Target, a START domain-containing protein of the coenzyme Q-binding COQ10 family from Oxalobacter: MTIVHKSVVLSYSAEQMYALVENIEAYPSFLPWCDSVDVQRDNVNHTAVATISINFCGIRQSFSTCNVNVAPVSIQMRLVRGPFRKLDGRWIFTALNDRQCRVELHLAYEFSHFFLEKLIGPVFDIVTSSLVDSFCERAKKVYG

Starting design, a 63-residue minibinder: QPPPALTFLLLVPRGRAARLIRFVFGSVREYRRFRREYLRAGASDDEIDAEFRRRWRRARRRR

Here is the predicted structure of the unmutated complex.
Amino acid sequence: MTIVHKSVVLSYSAEQMYALVENIEAYPSFLPWCDSVDVQRDNVNHTAVATISINFCGIRQSFSTCNVNVAPVSIQMRLVRGPFRKLDGRWIFTALNDRQCRVELHLAYEFSHFFLEKLIGPVFDIVTSSLVDSFCERAKKVYG
Amino acid sequence: QPPPALTFLLLVPRGRAARLIRFVFGSVREYRRFRREYLRAGASDDEIDAEFRRRWRRARRRR
């Protein structure tokens, strides 16, 4: 079981940071490890099924999550399909004031087989541990 | 029917996959022999993974 807990205070509103993270369709344009995404949204129930294809240093893998969106507060992610026995994640956006928020990522995952852990694990650990920083950099480019 | 996880690993090991295989089995040829023997015996992905884990632990201890 791998646990990722990241927290950062940013000079962007909770709404701004939520919008960046929720916009999964944009991920291939700024995350170099992300080859492609397929997002099927249900705007009535505020959910999405996201399939993310990763290519990092020639290691290719894909997985799908069901996301429950509570705008602009949180995004809950649960495993639908992929090389995992378990995958659960949650983004939390806490407004500190109109111009600042705390962005948190809580992620837990376990690969379905030992050889997958040894083959893919180091790559996936880098991707997941860098997610918050990647969105911080994206925020600077999008919001200034 | 989705392919088993081992199908990805078993086709043509390159780069990181090949390095891992060489660490665990000593060579790609030894890995192919192992795979052939287990498939002939009707071993499942779980059984192959369990043996991979055992060999990995042995190789790790040798340092």

The site centres on a helical stretch of the target carrying Phe114, Phe115, Leu116, Lys118 and Leu119, with His113 in the loop before it and Ile59 on a nearby strand. The binder meets this largely hydrophobic surface with its first and third helices. All structures and binding outcomes here are a model's predictions, and none comes from an assay. Each mutant changes the binder and is compared with the incumbent, the best design so far.

## Mutant 1

The changes are leucine 9 to isoleucine and arginine 53 to phenylalanine. Leu9 rests on target Phe115, and Arg53 on target Phe114. The modelled interface deteriorates sharply. The binder has no reliable placement, so neither new side chain can be judged separately.

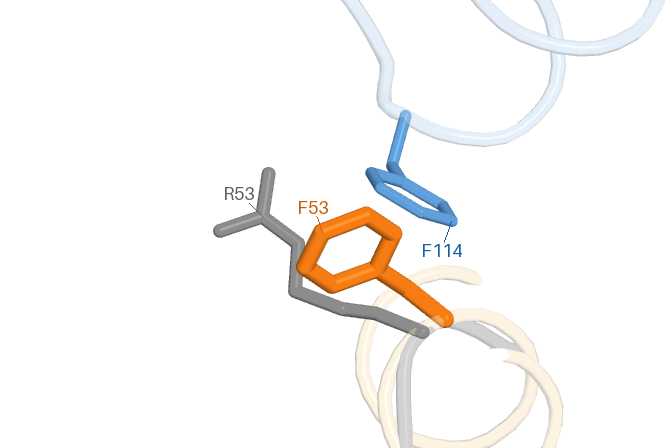
Arginine 53 to phenylalanine, overlaid on the incumbent's pose beside target Phe114, with the old side chain gray, the new one orange and target residues blue. In every panel, a dashed line is a polar contact in that particular model; the text follows the consensus of the predictions, so the two can differ.

## Mutant 2

The same two residues, in contact with target Phe115 and Phe114 respectively, change again: leucine 9 to methionine and arginine 53 to tyrosine. A large deterioration of the modelled interface follows, with no settled pose. Hydrophobic or aromatic character is apparently not enough at this pair of positions.

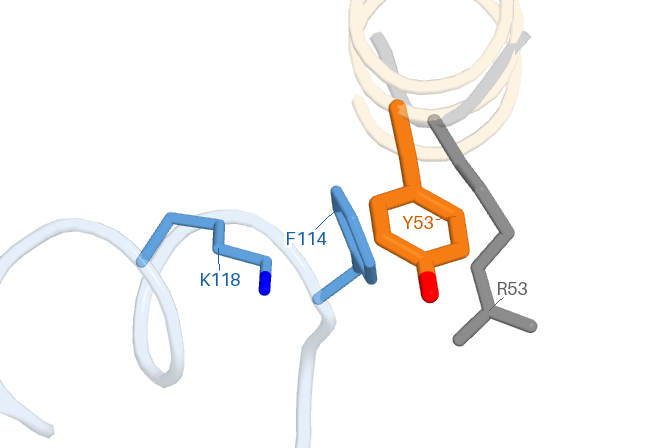
Arginine 53 to tyrosine, overlaid on the incumbent's pose, with target Phe114 and Lys118.

## Mutant 3

A single change, phenylalanine 52 to leucine, replaces a third-helix ring that lies against target Phe114 and Phe115. The modelled interface deteriorates, and the pose becomes uncertain. Leucine is hydrophobic too, so the loss probably reflects the size and flat face of the ring.

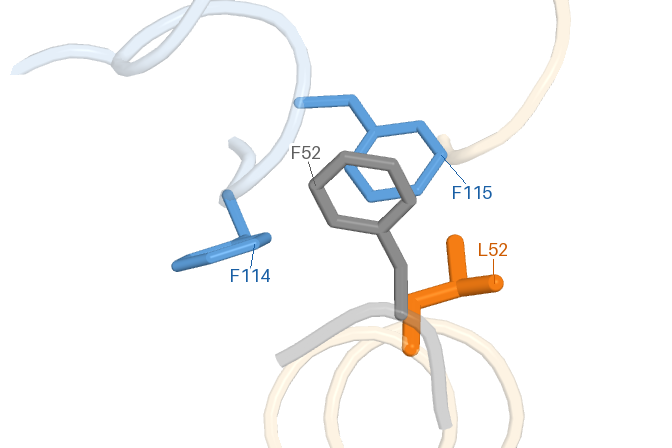
Phenylalanine 52 to leucine, with target Phe114 and Phe115.

## Mutant 4

This mutant combines alanine 5 to glutamine, aspartate 49 to serine and arginine 53 to methionine. Ala5 touches target Phe115 and Leu116, and Arg53 touches target Phe114. Asp49 sits against target His113 and Phe114 and hydrogen-bonds to the backbone of Phe114 and Phe115.

The modelled interface deteriorates badly, leaving no dependable pose. A carboxylate suits the exposed backbone NH groups at the start of a helix, and the shorter, neutral serine may be a poor substitute, though the other changes could also be responsible.

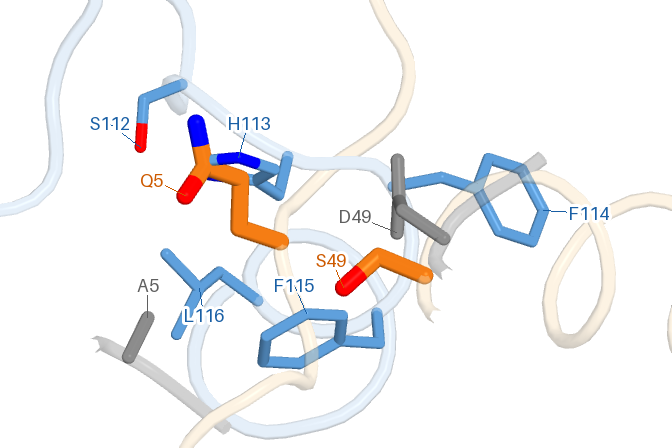
Aspartate 49 to serine and alanine 5 to glutamine, overlaid on the incumbent's pose, with target Ser112 through Leu116.

## Mutant 5

The first helix takes leucine 6 to valine, valine 12 to arginine and arginine 16 to aspartate. Leu6 contacts target Phe115, Arg16 contacts target Ile59 and Leu119, and Val12 has no lasting partner. Together they make the modelled interface deteriorate. No clear pose emerges; shortening two contacting side chains is one possible cause.

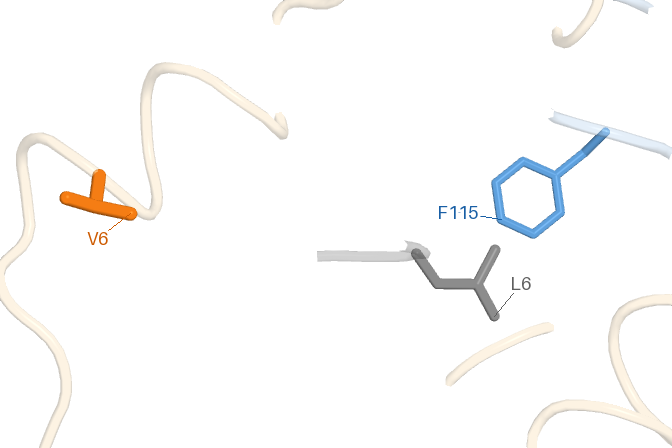
Leucine 6 to valine, overlaid on the incumbent's pose, with target Phe115.

## Mutant 6

Here the changes are proline 2 to leucine, in the opening loop, and tyrosine 31 to phenylalanine, in the second helix. Neither old residue touches the target consistently. The modelled interface improves, and this mutant becomes the incumbent.

Neither new residue has a steady contact, but the binder shifts. Its Pro4 gains target Phe115, Leu11 gains target Leu119 and Phe52 gains target Lys118, while Leu9 leaves target Phe115. The benefit seems indirect and cannot be assigned to either change.

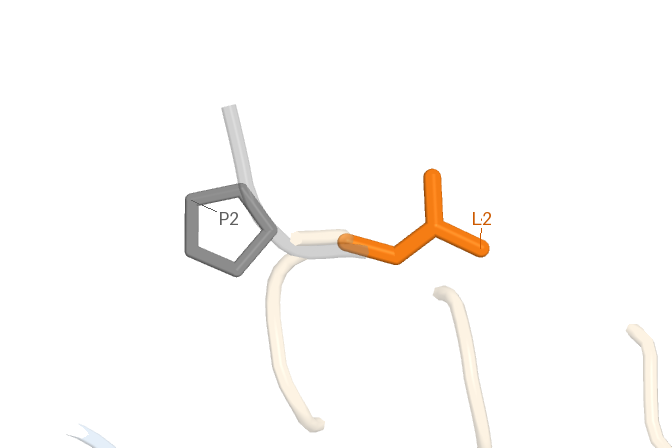
Proline 2 to leucine, with the earlier binder overlaid on the new pose and no target residue near enough to draw.

## Mutant 7

Arginine 16 to tyrosine comes with aspartate 49 to tryptophan and phenylalanine 52 to threonine. Arg16 now lies on target Ile59 and Val123, Asp49 keeps its bonds to the target backbone, and Phe52 spans target Phe114, Phe115 and Lys118. The deterioration in the modelled interface is severe. The binder cannot be placed with confidence, plausibly because it loses both a carboxylate anchor and the neighbouring ring.

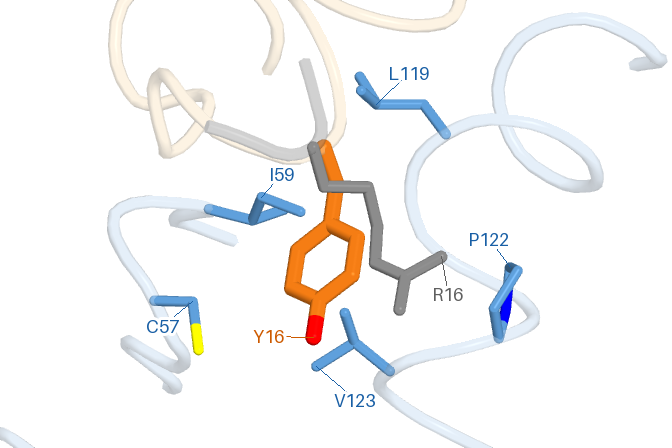
Arginine 16 to tyrosine, overlaid on the incumbent's pose, with target Cys57, Ile59, Leu119, Pro122 and Val123.

## Mutant 8

The changes are leucine 20 to phenylalanine, aspartate 49 to asparagine and arginine 53 to aspartate. Leu20 contacts target Lys118 and Leu119, Asp49 bonds to the backbone of target Phe114 and Phe115, and Arg53 leans on that same Phe114. The modelled interface deteriorates steeply and the pose is unresolved. Asparagine keeps aspartate's shape without its charge, which may matter, but it is not tested alone.

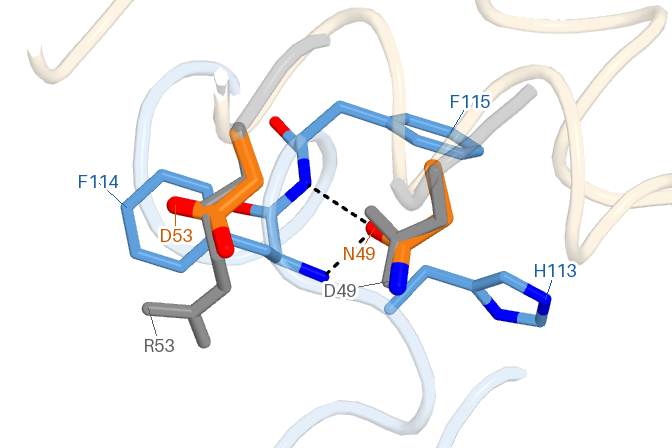
Aspartate 49 to asparagine and arginine 53 to aspartate, with target His113, Phe114 and Phe115.

## Mutant 9

Phenylalanine 8 to histidine alters a first-helix ring that currently touches target Phe115. The modelled interface deteriorates. His8 lies against target Arg60 and hydrogen-bonds to its backbone, but the binder moves, and the contacts its Pro4, Leu11 and Phe52 gained in mutant 6 disappear. The new bond apparently does not repay the lost packing.

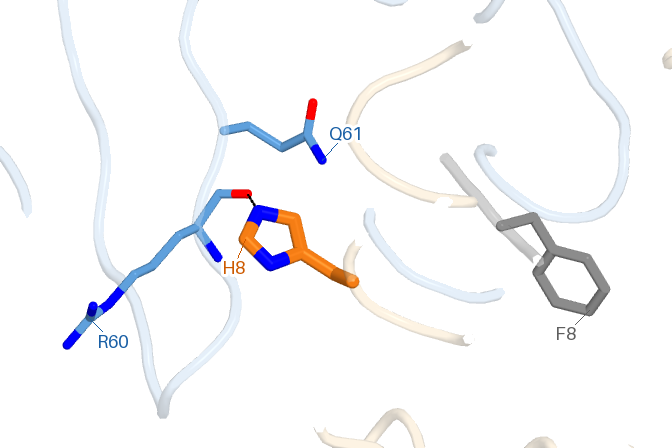
Phenylalanine 8 to histidine, with the earlier binder overlaid on the new pose beside target Arg60 and Gln61.

## Mutant 10

The only change is arginine 35 to tyrosine, at a second-helix position with no regular target contact. The modelled interface deteriorates greatly. No trustworthy pose remains, and the contacts do not explain why.

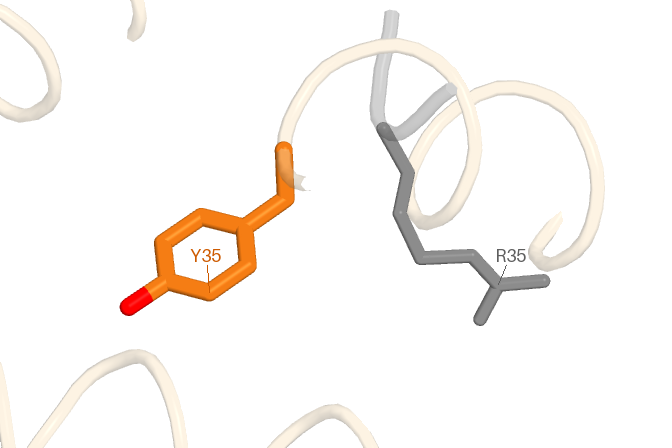
Arginine 35 to tyrosine, with no target residue within drawing range.

## Mutant 11

Arginine 16 to isoleucine is paired with phenylalanine 52 to asparagine. Arg16 touches target Ile59 and Val123, while Phe52 touches target Phe114, Phe115 and Lys118. The result is a marked deterioration of the modelled interface, with no definite placement. A small polar amide probably covers the target's rings poorly, although Ile16 may contribute.

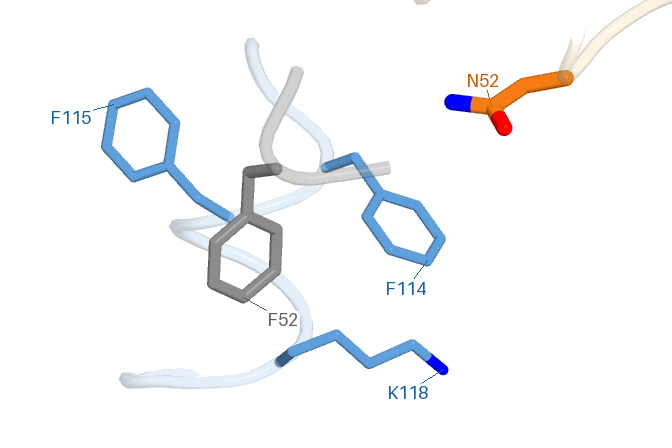
Phenylalanine 52 to asparagine, overlaid on the incumbent's pose, with target Phe114, Phe115 and Lys118.

## Mutant 12

Arginine 16 to glutamate reverses the charge of the residue lying on target Ile59 and Val123. The modelled interface deteriorates. Glu16 holds no steady contact, though binder Ile48 picks up target Phe115. Arginine's longer chain probably reaches this hydrophobic surface better.

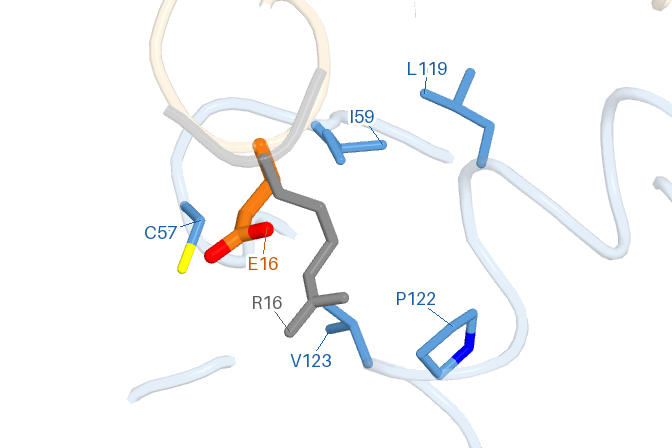
Arginine 16 to glutamate, with target Cys57, Ile59, Leu119, Pro122 and Val123.

## Mutant 13

The third helix takes aspartate 45 to isoleucine, aspartate 49 to phenylalanine and arginine 53 to glutamate. Asp45 touches target His113, Asp49 bonds to the target backbone just beyond it, and Arg53 touches target Phe114. The modelled interface deteriorates heavily, and the model cannot settle on a pose. Phenylalanine cannot make aspartate's side-chain hydrogen bonds, one likely cost among these changes.

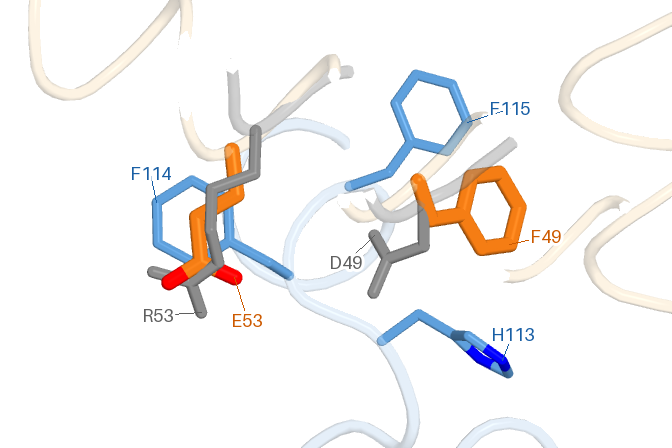
Aspartate 49 to phenylalanine and arginine 53 to glutamate, with target His113, Phe114 and Phe115.

## Mutant 14

Leucine 20 to valine shortens a first-helix side chain that rests on target Lys118 and Leu119. With it the modelled interface improves, giving a new incumbent. Val20 keeps only target Leu119, and binder Leu11 loses that same partner. A smaller side chain may fit more comfortably, but the contacts alone do not account for the gain.

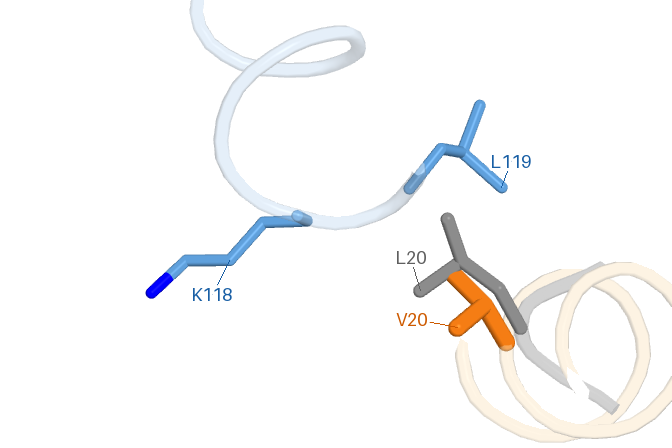
Leucine 20 to valine, with target Lys118 and Leu119.

## Mutant 15

Each helix takes a change: isoleucine 21 to glutamine, arginine 35 to tyrosine and aspartate 45 to asparagine. Of the old residues only Asp45 has a steady partner, target His113. The modelled interface improves, and these changes are all carried forward.

In a shifted pose, Gln21 touches target Leu119 and Tyr35 touches target Ile59. Asn45 hydrogen-bonds to target Gln61 and rests against His113 and Phe115. Binder Pro13 gains target Val123 and Ile126, and binder Phe31 gains target Ile59. Binder Ala5 and Phe8 leave target Phe115, and binder Gln1 loses a hydrogen bond to target Ser62.

Recruiting the second helix probably helps. Yet Tyr35 alone was very damaging in mutant 10, so its value appears to depend on the surrounding sequence and pose.

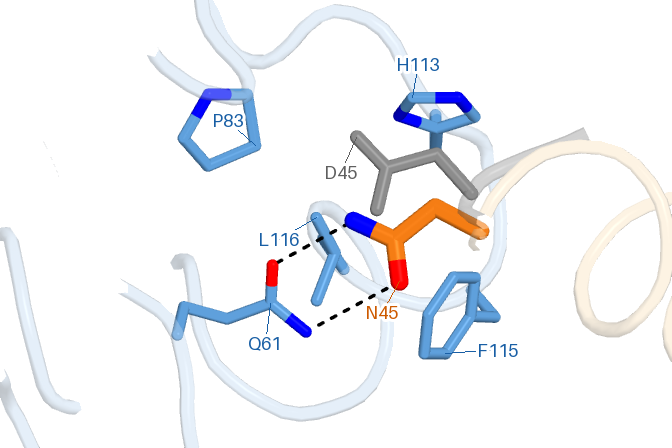
Aspartate 45 to asparagine, with the earlier binder overlaid on the new pose beside target Gln61, Pro83, His113, Phe115 and Leu116.

## Mutant 16

Phenylalanine 34 to tryptophan enlarges a second-helix residue with no consistent target contact. The modelled interface deteriorates. Trp34 has no such contact either, so the cause is not visible at the interface.

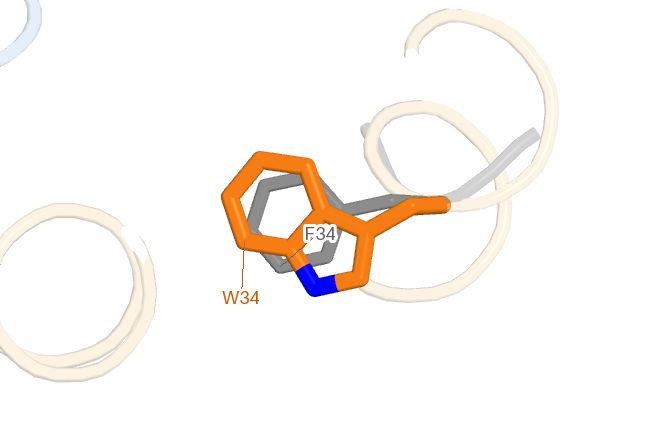
Phenylalanine 34 to tryptophan, with no target residue close enough to show.

## Mutant 17

Arginine 53 to lysine keeps the positive charge beside target Phe114. The modelled interface deteriorates. Lys53 still touches that ring, and binder Tyr35 gains a hydrogen bond to target Gln61. Arginine's flat guanidinium group may suit an aromatic face better than lysine's amine does.

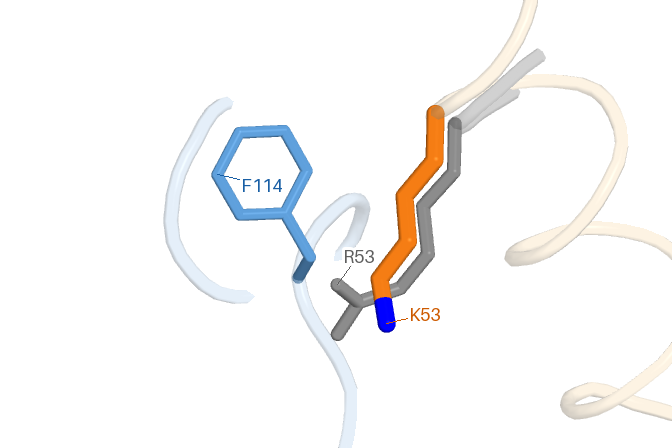
Arginine 53 to lysine, with target Phe114.

## Mutant 18

The changes are phenylalanine 31 to methionine and tyrosine 35 to histidine. Both old rings lie on target Ile59, and Phe31 also reaches target Leu119. The modelled interface deteriorates drastically. Neither replacement holds a contact, and as the binder shifts, its Val20 trades target Leu119 for Lys118. The two large rings together probably secure this side of the interface.

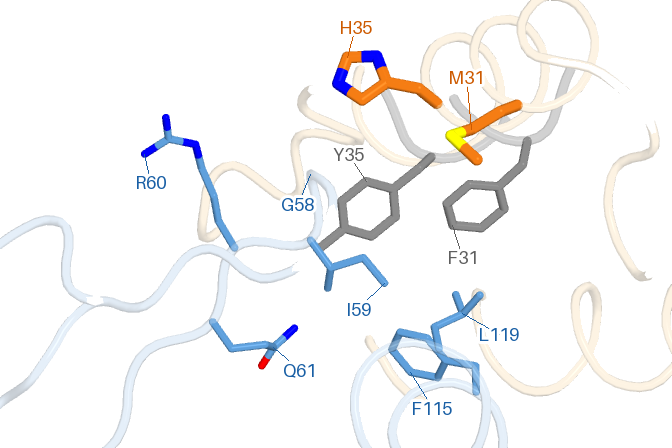
Tyrosine 35 to histidine and phenylalanine 31 to methionine, with target Gly58 through Gln61, Phe115 and Leu119.

## Mutant 19

Leucine 9 to isoleucine joins aspartate 49 to methionine and phenylalanine 52 to methionine. Leu9 only grazes target Ile126 and Ser130. Asp49 still bonds to the target backbone, and Phe52 contacts target Phe114, Phe115, Lys118 and Leu119. A large deterioration of the modelled interface leaves no credible pose. Flexible methionines probably replace neither the carboxylate nor the rigid ring.

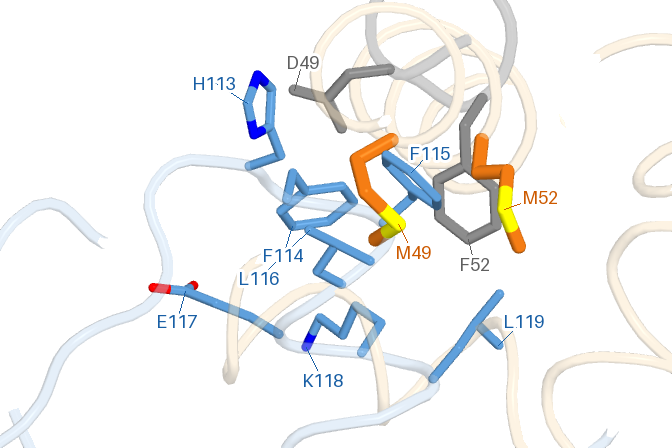
Aspartate 49 and phenylalanine 52, each changed to methionine, overlaid on the incumbent's pose, with target His113 through Leu119.

## What the predictions favor

The best design is mutant 15: QLPPALTFLLLVPRGRAARVQRFVFGSVREFRRFYREYLRAGASNDEIDAEFRRRWRRARRRR

It differs from the start by Leu2, Val20, Gln21, Phe31, Tyr35 and Asn45. Its modelled interface is greatly improved over the starting one and is predicted with confidence.

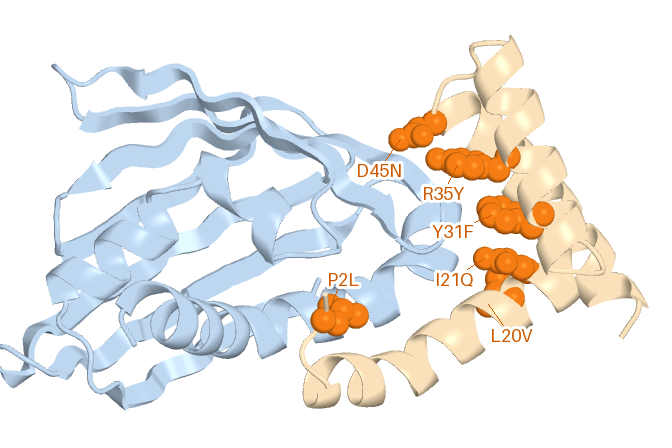
The final complex, with the target pale blue, the binder pale orange and side chains that differ from the start as orange spheres.

The predictions favor a third helix fitted around target His113, Phe114 and Phe115. Binder position 52 prefers phenylalanine to leucine, and position 53 prefers arginine to lysine. Asp49 bonds to the target backbone, and every mutant replacing it fares much worse, although it is never changed alone. Binder Asn45 and Asp46 add hydrogen bonds to target Gln61 and His113 respectively, while binder Ile48 and Trp56 extend the hydrophobic cover.

Target Leu119 is met by binder Ala17, Val20 and Gln21, with valine favored over leucine at position 20. In the final pose, target Ile59 is best served by the aromatic pair Phe31 and Tyr35. Binder Leu10 and Pro13 reach target Ile126, and Pro13 also covers target Pro122 and Val123.

The predictions argue against removing the binder's carboxylate at 49, shrinking the ring at 52 or replacing the rings at 31 and 35 together. Glu16, His8 and Trp34 are each disfavored in the design where they are tried. An added hydrogen bond does not guarantee a better modelled interface, and a change that hurts alone can belong to a favorable combination.